The binder covered a mostly helical surface of a DUF1871 domain-containing protein from Salinicoccus. Acidic side chains lay along this surface beside nonpolar ones, with a histidine in an adjoining loop and a phenylalanine near the end of a helix.

Target sequence: MNPEGNVELYRVIENWNPMKEDEDMDYDAEIYDIIAILYDHPSKEDAALGVQSIFEFAFSVRVPLKDIHPMVENAHHIIDIYKS

Starting design, an 88-residue minibinder: MSEEERLMLEIRAILRTLSRPTRVLLILLRALGKSIDLGKMLEYVKVFAKGDSEKILETIDEFFEIFAEHRKERGEESSEEAKAAFLQ

This is the structural model for those sequences.
Amino acid sequence: MNPEGNVELYRVIENWNPMKEDEDMDYDAEIYDIIAILYDHPSKEDAALGVQSIFEFAFSVRVPLKDIHPMVENAHHIIDIYKS
Amino acid sequence: MSEEERLMLEIRAILRTLSRPTRVLLILLRALGKSIDLGKMLEYVKVFAKGDSEKILETIDEFFEIFAEHRKERGEESSEEAKAAFLQ
């Protein structure tokens, strides 16, 4: 995996994160879990369900899938760029 | 505290002790598995936390079947191909 690709993925997820206004919390572990899902499950639908479940277990927050889908699409595009 | 909240907190605590690949796998099992309630999820995370290799392999086999059924419901049709791709 290209290190520059991982940095860009981290930035995309961090900027998208619906919990970002709570600046007192560290979300690094959850961001890395999301990255792992994005690499393991190329289906946009499956990845989005996994992201939703991460937030449910970590924060007891249900993020609507419609808010997750654009981030997953962008992230998969980034992965495709750095894979080639 | 409700029983569901207690189960969620216990599952969360155990998930945090697992390696990231294992934690992600179990989270996806819950996310994609229609029949997996919080009690079953707790059972699974405990199996991985104990490191019982035979139970872990049985759980992974169940996980592949759940993923295959999920893809079949979406019309992707090939559970054997999905299982092979996942194992790579």

Binder helix 1 lay against the target's Glu56, Phe57, Ala58 and Ser60. Helix 2 ran across the target's Asp33, Ile37, Leu49, Ser53 and Ile54. Helix 3 also touched Phe57, while helix 4 reached the target's His41, Ser43 and Asp46.

All structures and shifts in binding described here were computed, and none was checked by experiment. Each step altered the parent, meaning the best design up to that point.

## Step 1: I27V/R74E

When I27V/R74E was applied to the binder, predicted binding stayed about flat. Ile27, in helix 2, had packed against the target's Ser53 and Ile54. The shorter valine touched Phe57 instead and made a backbone hydrogen bond to Ser53, while binder Leu28 gained contact with the target's Gly50.

In helix 4, Arg74 had formed a hydrogen bond to the target's Ser43 and a salt bridge with Asp46. Glutamate, with the opposite charge, kept neither. Either these bonds contributed little or the new contacts offset their loss. The parent was retained.

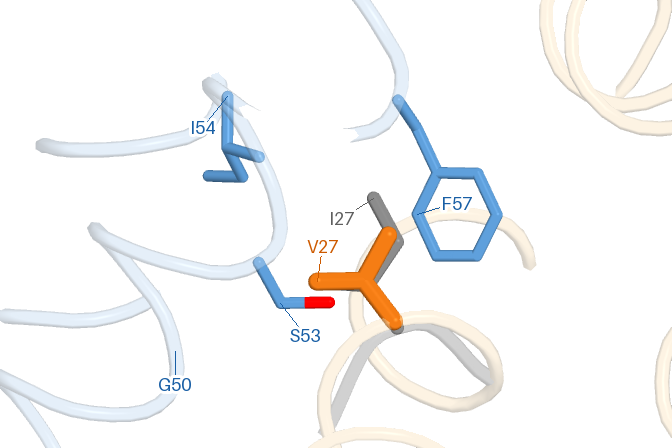
I27V beside target Ser53, Ile54 and Phe57, with the old side chain in gray, the new one in orange and target residues in blue. In every panel, a dashed line is a polar contact in that particular model; some don't hold up in repeat predictions, and the text doesn't count them.

## Step 2: R12N/R23L

The R12N/R23L change was predicted to hurt binding severely. Arg12, in helix 1, had rested on the target's Phe57 and Ala58 and hydrogen-bonded to Ser60 and the Phe57 backbone. Arg23, in helix 2, had formed a salt bridge with the target's Asp33.

The variant could not be placed reliably on the target and was dropped. Asparagine lacks arginine's reach, and leucine cannot pair with a carboxylate, so either change could have been responsible.

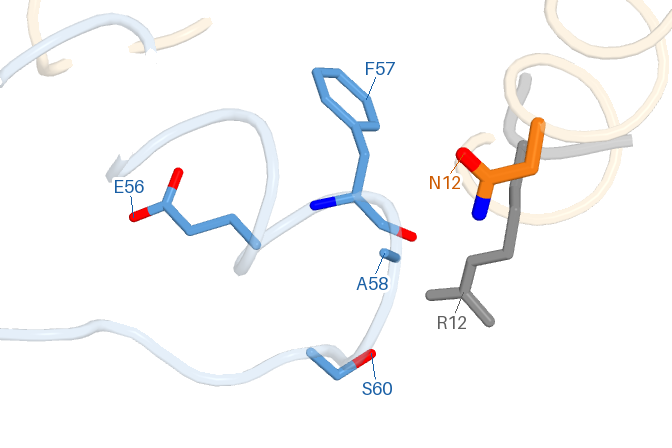
R12N, overlaid on the parent's pose, near target Phe57, Ala58 and Ser60.

## Step 3: I27T/A31N

In models of the complex, the I27T/A31N variant bound far less favorably than the parent. Both positions lay in helix 2, where Ile27 had covered the target's Ser53 and Ile54 and Ala31 had met Leu49.

No dependable binding geometry emerged. Threonine resembles the valine of step 1 in shape but carries a hydroxyl, and asparagine is larger and more polar than alanine. Putting polar groups into this closely packed stretch was probably costly. Neither change was kept.

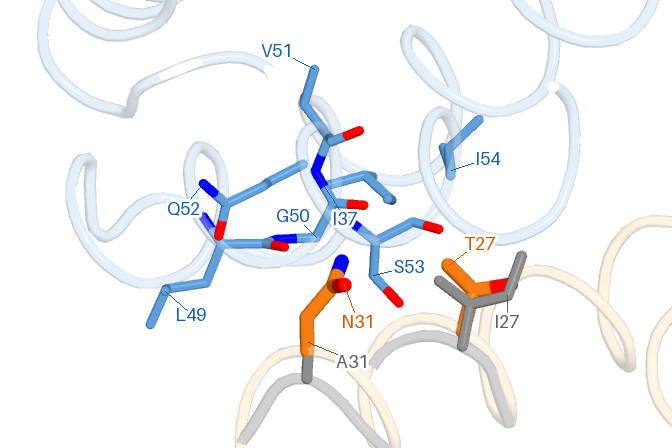
I27T/A31N, overlaid on the parent's pose, near target Leu49, Gly50, Ser53 and Ile54.

## Step 4: V24D/R74K

With V24D/R74K, the computed affinity for the target fell sharply. Val24, in helix 2, had sat against the target's Asp33 and Ile37, and Arg74 had bonded to Ser43 and Asp46. The variant's position on the target was uncertain, and it was discarded.

Aspartate at position 24 was the likelier cause, since it would bring a negative charge next to both a carboxylate and a nonpolar side chain. Lysine preserved the charge at position 74, where even a reversal had been tolerated in step 1.

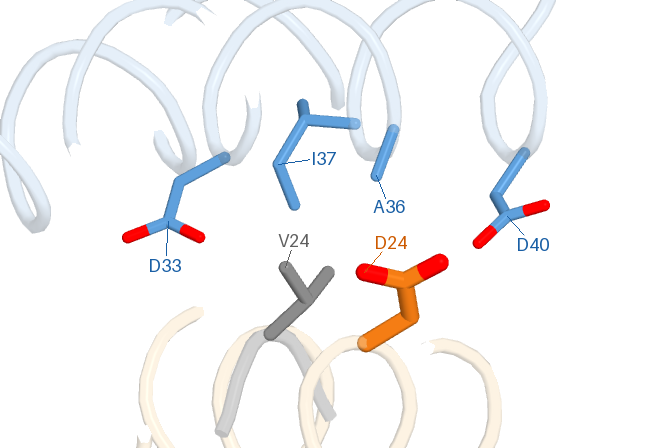
V24D near target Asp33, Ala36, Ile37 and Asp40.

## Step 5: R30Y

Swapping in R30Y left the design a stronger predicted binder. Arg30, in helix 2, had leaned on the target's Phe57, and tyrosine did the same. The partner was unchanged, but a flat, rigid ring probably suited the phenylalanine better than a flexible, charged chain did. Because the change was made alone, the gain could be assigned to it. This variant became the parent.

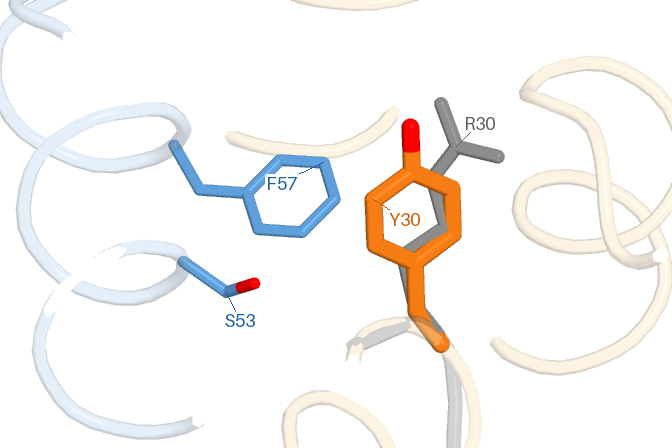
R30Y beside target Ser53 and Phe57.

## Step 6: M8L/L28S

When M8L/L28S was introduced into the parent, modelled binding improved. In helix 1, Leu8 kept methionine's contacts with the target's Glu56 and Phe57. In helix 2, Leu28 had packed against the target's Ile37 and His41, whereas the small, polar serine hydrogen-bonded to His41.

Elsewhere, binder Val24 gained contact with the target's Ala36 as Arg20 lost it, and binder Glu4 came near the like-charged Glu56. The new hydrogen bond or the less flexible side chain at position 8 may have helped, but their effects were not separated. Both changes were carried forward.

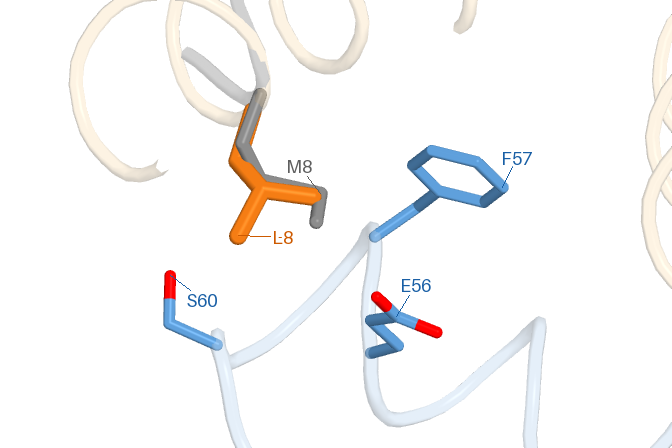
M8L near target Glu56, Phe57 and Ser60.

## Step 7: R12W/V24Y

Once R12W/V24Y was applied, predicted binding went down steeply. In this parent, Arg12 hydrogen-bonded to the target's Ser60 and to the backbone of Phe57 and Ala58, while Val24 fitted against Asp33, Ala36 and Ile37.

The calculation gave no trustworthy complex. Tryptophan could hardly reproduce arginine's spread of hydrogen bonds, and tyrosine was probably too bulky for the space valine had filled. The parent stayed as it was.

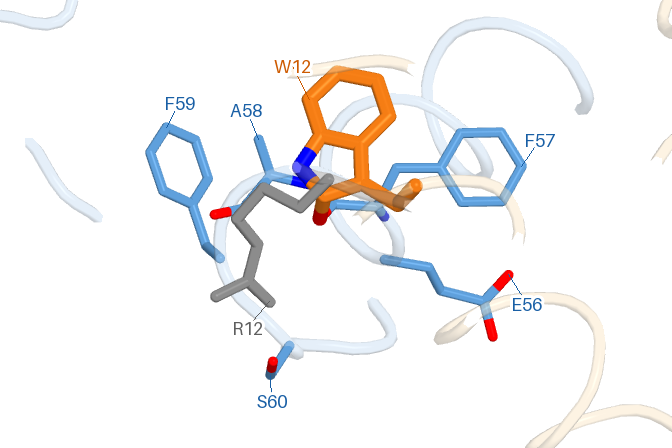
R12W near target Phe57, Ala58, Phe59 and Ser60.

## Step 8: A31E/L32M

The A31E/L32M change was computed to be very harmful to binding. Near the end of helix 2, Ala31 had touched the target's Leu49, and Leu32 had touched both Leu49 and Asp46. The variant found no well-defined placement and was set aside.

Methionine is a fairly conservative replacement for leucine, so suspicion fell on the glutamate, which would crowd a charge against Leu49 and not far from Asp46. This agreed with step 3, although position 31 was not changed alone in either case.

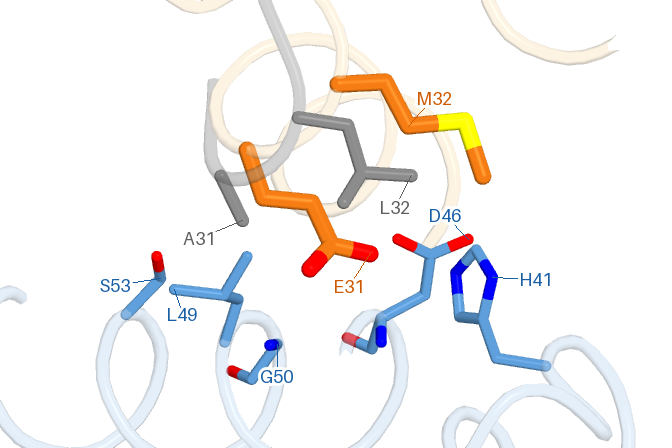
A31E/L32M near target His41, Asp46, Leu49 and Gly50.

## Step 9: S28A/R74N

In the modelled complex, the S28A/R74N variant bound about as favorably as the parent. Ala28 lost serine's hydrogen bond to the target's His41 and only grazed that residue and Ile37. Asn74 gave up arginine's bonds to Ser43 and Asp46, keeping just a faint contact with the latter.

These polar bonds therefore appeared dispensable. If position 28 had contributed in step 6, its smaller size may have mattered more than its hydroxyl. The parent was kept.

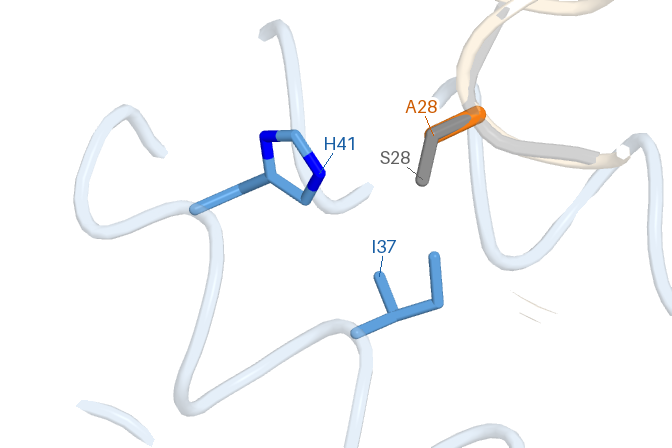
S28A beside target Ile37 and His41.

## Step 10: L32I

With L32I, the predicted affinity stayed roughly where it was. Leu32 had contacted the target's Asp46 and Leu49, whereas isoleucine, which branches closer to the backbone, reached only Asp46. The position seemed to accept a different shape when size and nonpolar character were preserved. The change offered no clear advantage and was not adopted.

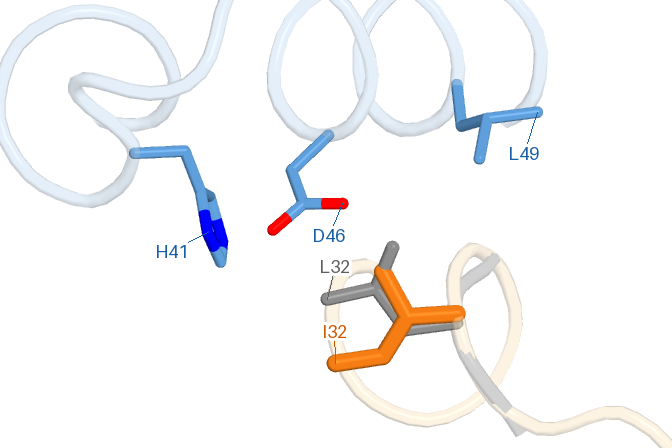
L32I near target His41, Asp46 and Leu49.

## Step 11: R23Q

Substituting R23Q was expected to leave a much weaker binder. Arg23 had formed a salt bridge with the target's Asp33, and with glutamine there the design no longer had a credible docked position. Glutamine can donate hydrogen bonds, but it is shorter and uncharged.

This single change suggested that Asp33 needed a positive partner at position 23, even with binder Arg20 nearby. Losing that partner might also have been enough to explain step 2. Arg23 was retained.

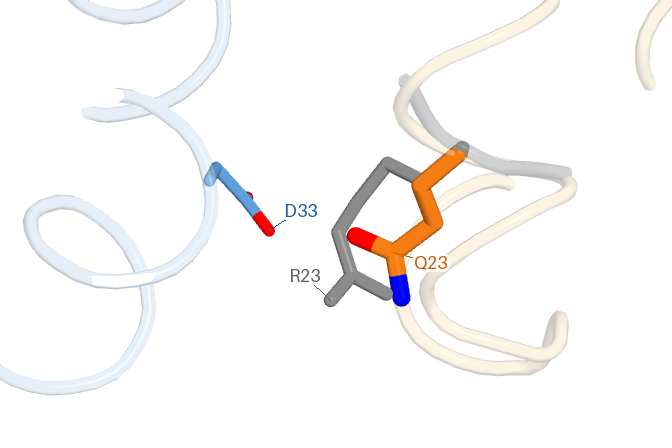
R23Q beside target Asp33.

## Step 12: S35N/F63A

When S35N/F63A was introduced, computed binding improved greatly. Position 35 lay in a binder loop and position 63 in helix 4, and neither made lasting contact with the target before or after. Binder Ser28 did gain packing against the target's His41, and Arg74 against Ser43.

Those small additions did not readily explain so large a gain. Removing a bulky phenylalanine or altering the loop may have let the binder's helices settle differently. The variant became the parent, with both changes.

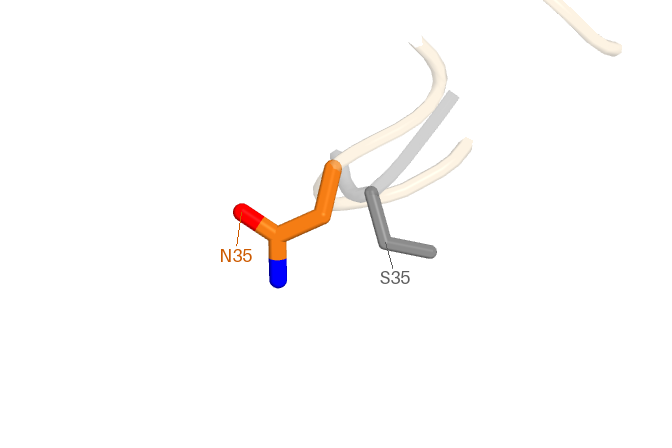
S35N, with no target residue close enough to be drawn.

## Step 13: L8V/L32A

After L8V/L32A was applied, predicted binding went down. Val8 still touched the target's Phe57, as leucine had, but Ala32 lost the contacts with Asp46 and Leu49. Binder Ser28 and Phe67 also stopped packing against the target's His41, and Glu4 moved away from Glu56.

Taken with step 10, this suggested that position 32 needed some bulk to support this end of the interface, though valine, a poorer helix former than leucine, may have shared the blame. Both leucines were kept.

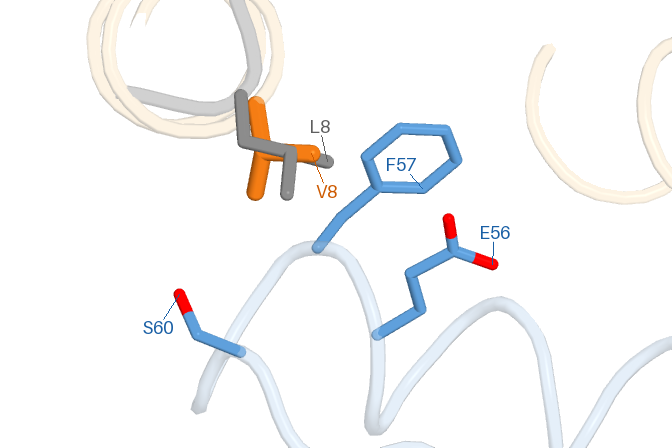
L8V near target Glu56, Phe57 and Ser60.

## Step 14: Y30K/A63F

The Y30K/A63F change hurt predicted binding badly. Lys30 still lay against the target's Phe57 but lacked tyrosine's ring, and the restored Phe63 remained out of contact with the target. Binder Ser28 and Phe67 lost their packing on His41, and Arg74 shifted its packing from Ser43 to Asp46. Binder Arg12 gained contact with the target's Phe59.

Both contacts acquired in step 12 thus disappeared, consistent with an indirect role for position 63. The simultaneous loss of tyrosine left that unproven. The variant was rejected.

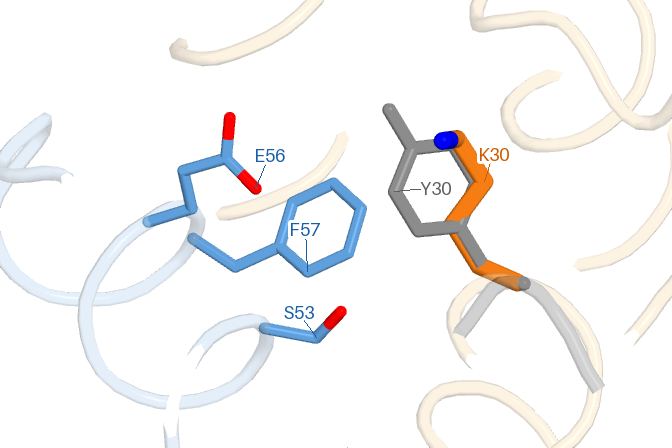
Y30K near target Ser53, Glu56 and Phe57.

## Step 15: L15A/A31V

As modelled with the target, the L15A/A31V variant bound much less favorably than the parent. Leu15, in helix 1, had packed against the target's Phe57, which alanine could not reach. Val31 kept alanine's contact with Leu49, but binder Leu32 lost its own, and Val24 and Ser28 lost packing on Asp33 and His41, respectively.

A new salt bridge from binder Glu4 to target Arg62 did not compensate, nor did added contacts from Leu8 to Glu56 and Arg20 to Asp33. A gap beside Phe57, crowding at position 31, or both could account for the decline. Neither change was carried forward.

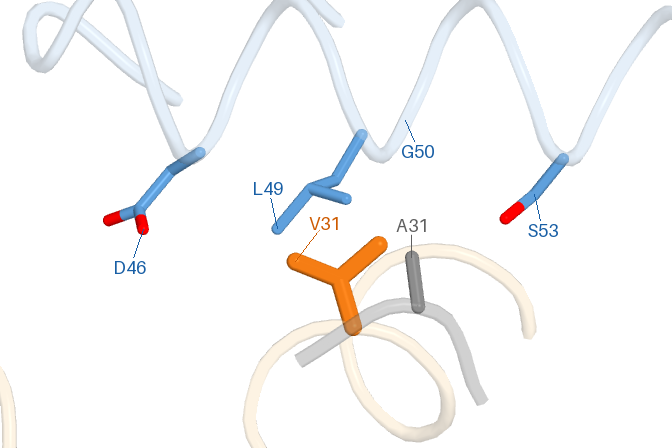
A31V near target Asp46, Leu49, Gly50 and Ser53.

## Step 16: Y30R/V47A

With Y30R/V47A, the expected affinity fell. Arg30 maintained contact with the target's Phe57 and added a salt bridge to Glu56, which binder Leu8 now also touched. Position 47, in helix 3, had no persistent target contact as either valine or alanine.

The extra salt bridge was evidently not enough. The result matched the preference for tyrosine in step 5, although V47A may also have loosened the binder's own packing. The parent was retained.

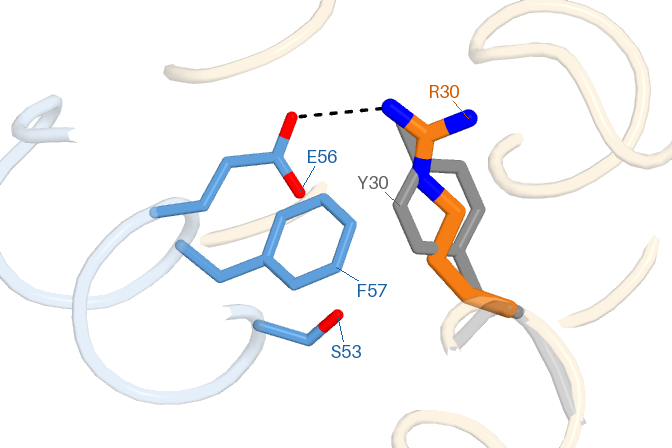
Y30R near target Ser53, Glu56 and Phe57.

## What the target favored

The best design came from step 12 and carried M8L/L28S/R30Y/S35N/F63A. It was predicted to bind far better than the starting design, with a confidently modelled interface.

Final sequence: MSEEERLLLEIRAILRTLSRPTRVLLISLYALGKNIDLGKMLEYVKVFAKGDSEKILETIDEAFEIFAEHRKERGEESSEEAKAAFLQ

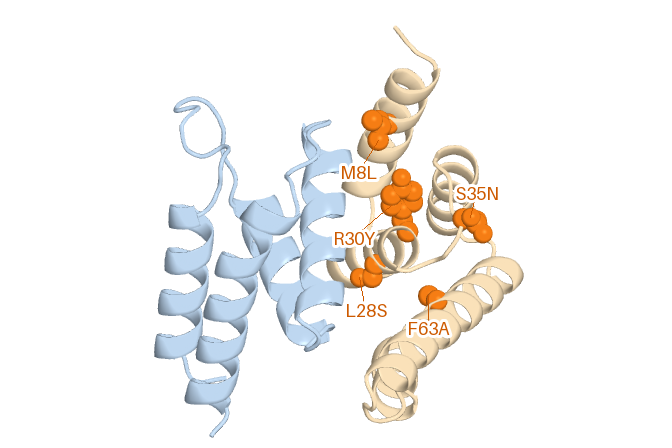
The final complex, with the target in pale blue, the binder in pale orange and side chains that differ from the start as orange spheres.

The predictions favored enclosing the target's Phe57 with nonpolar side chains, supplied by binder Leu8, Ile11, Leu15, Leu38 and Met41, together with the ring of Tyr30. Arg12 bonded to the adjacent target backbone and Ser60, though its importance was never tested alone. The clearest polar requirement was Arg23 opposite the target's Asp33, whereas Arg74's salt bridge with Asp46 appeared optional.

Along helix 2, the models preferred compact nonpolar residues at positions 24 and 27, a small one at 28, alanine at 31, and leucine or isoleucine at 32. Asn35 and Ala63 were favored as a pair despite lying outside the interface. The changes to avoid, judged mostly from paired substitutions, were adding charge or bulk at positions 24 and 31, shortening Leu15 or Leu32 to alanine, replacing Tyr30 with a flexible basic residue, and removing the arginine at 12 or, most clearly, at 23.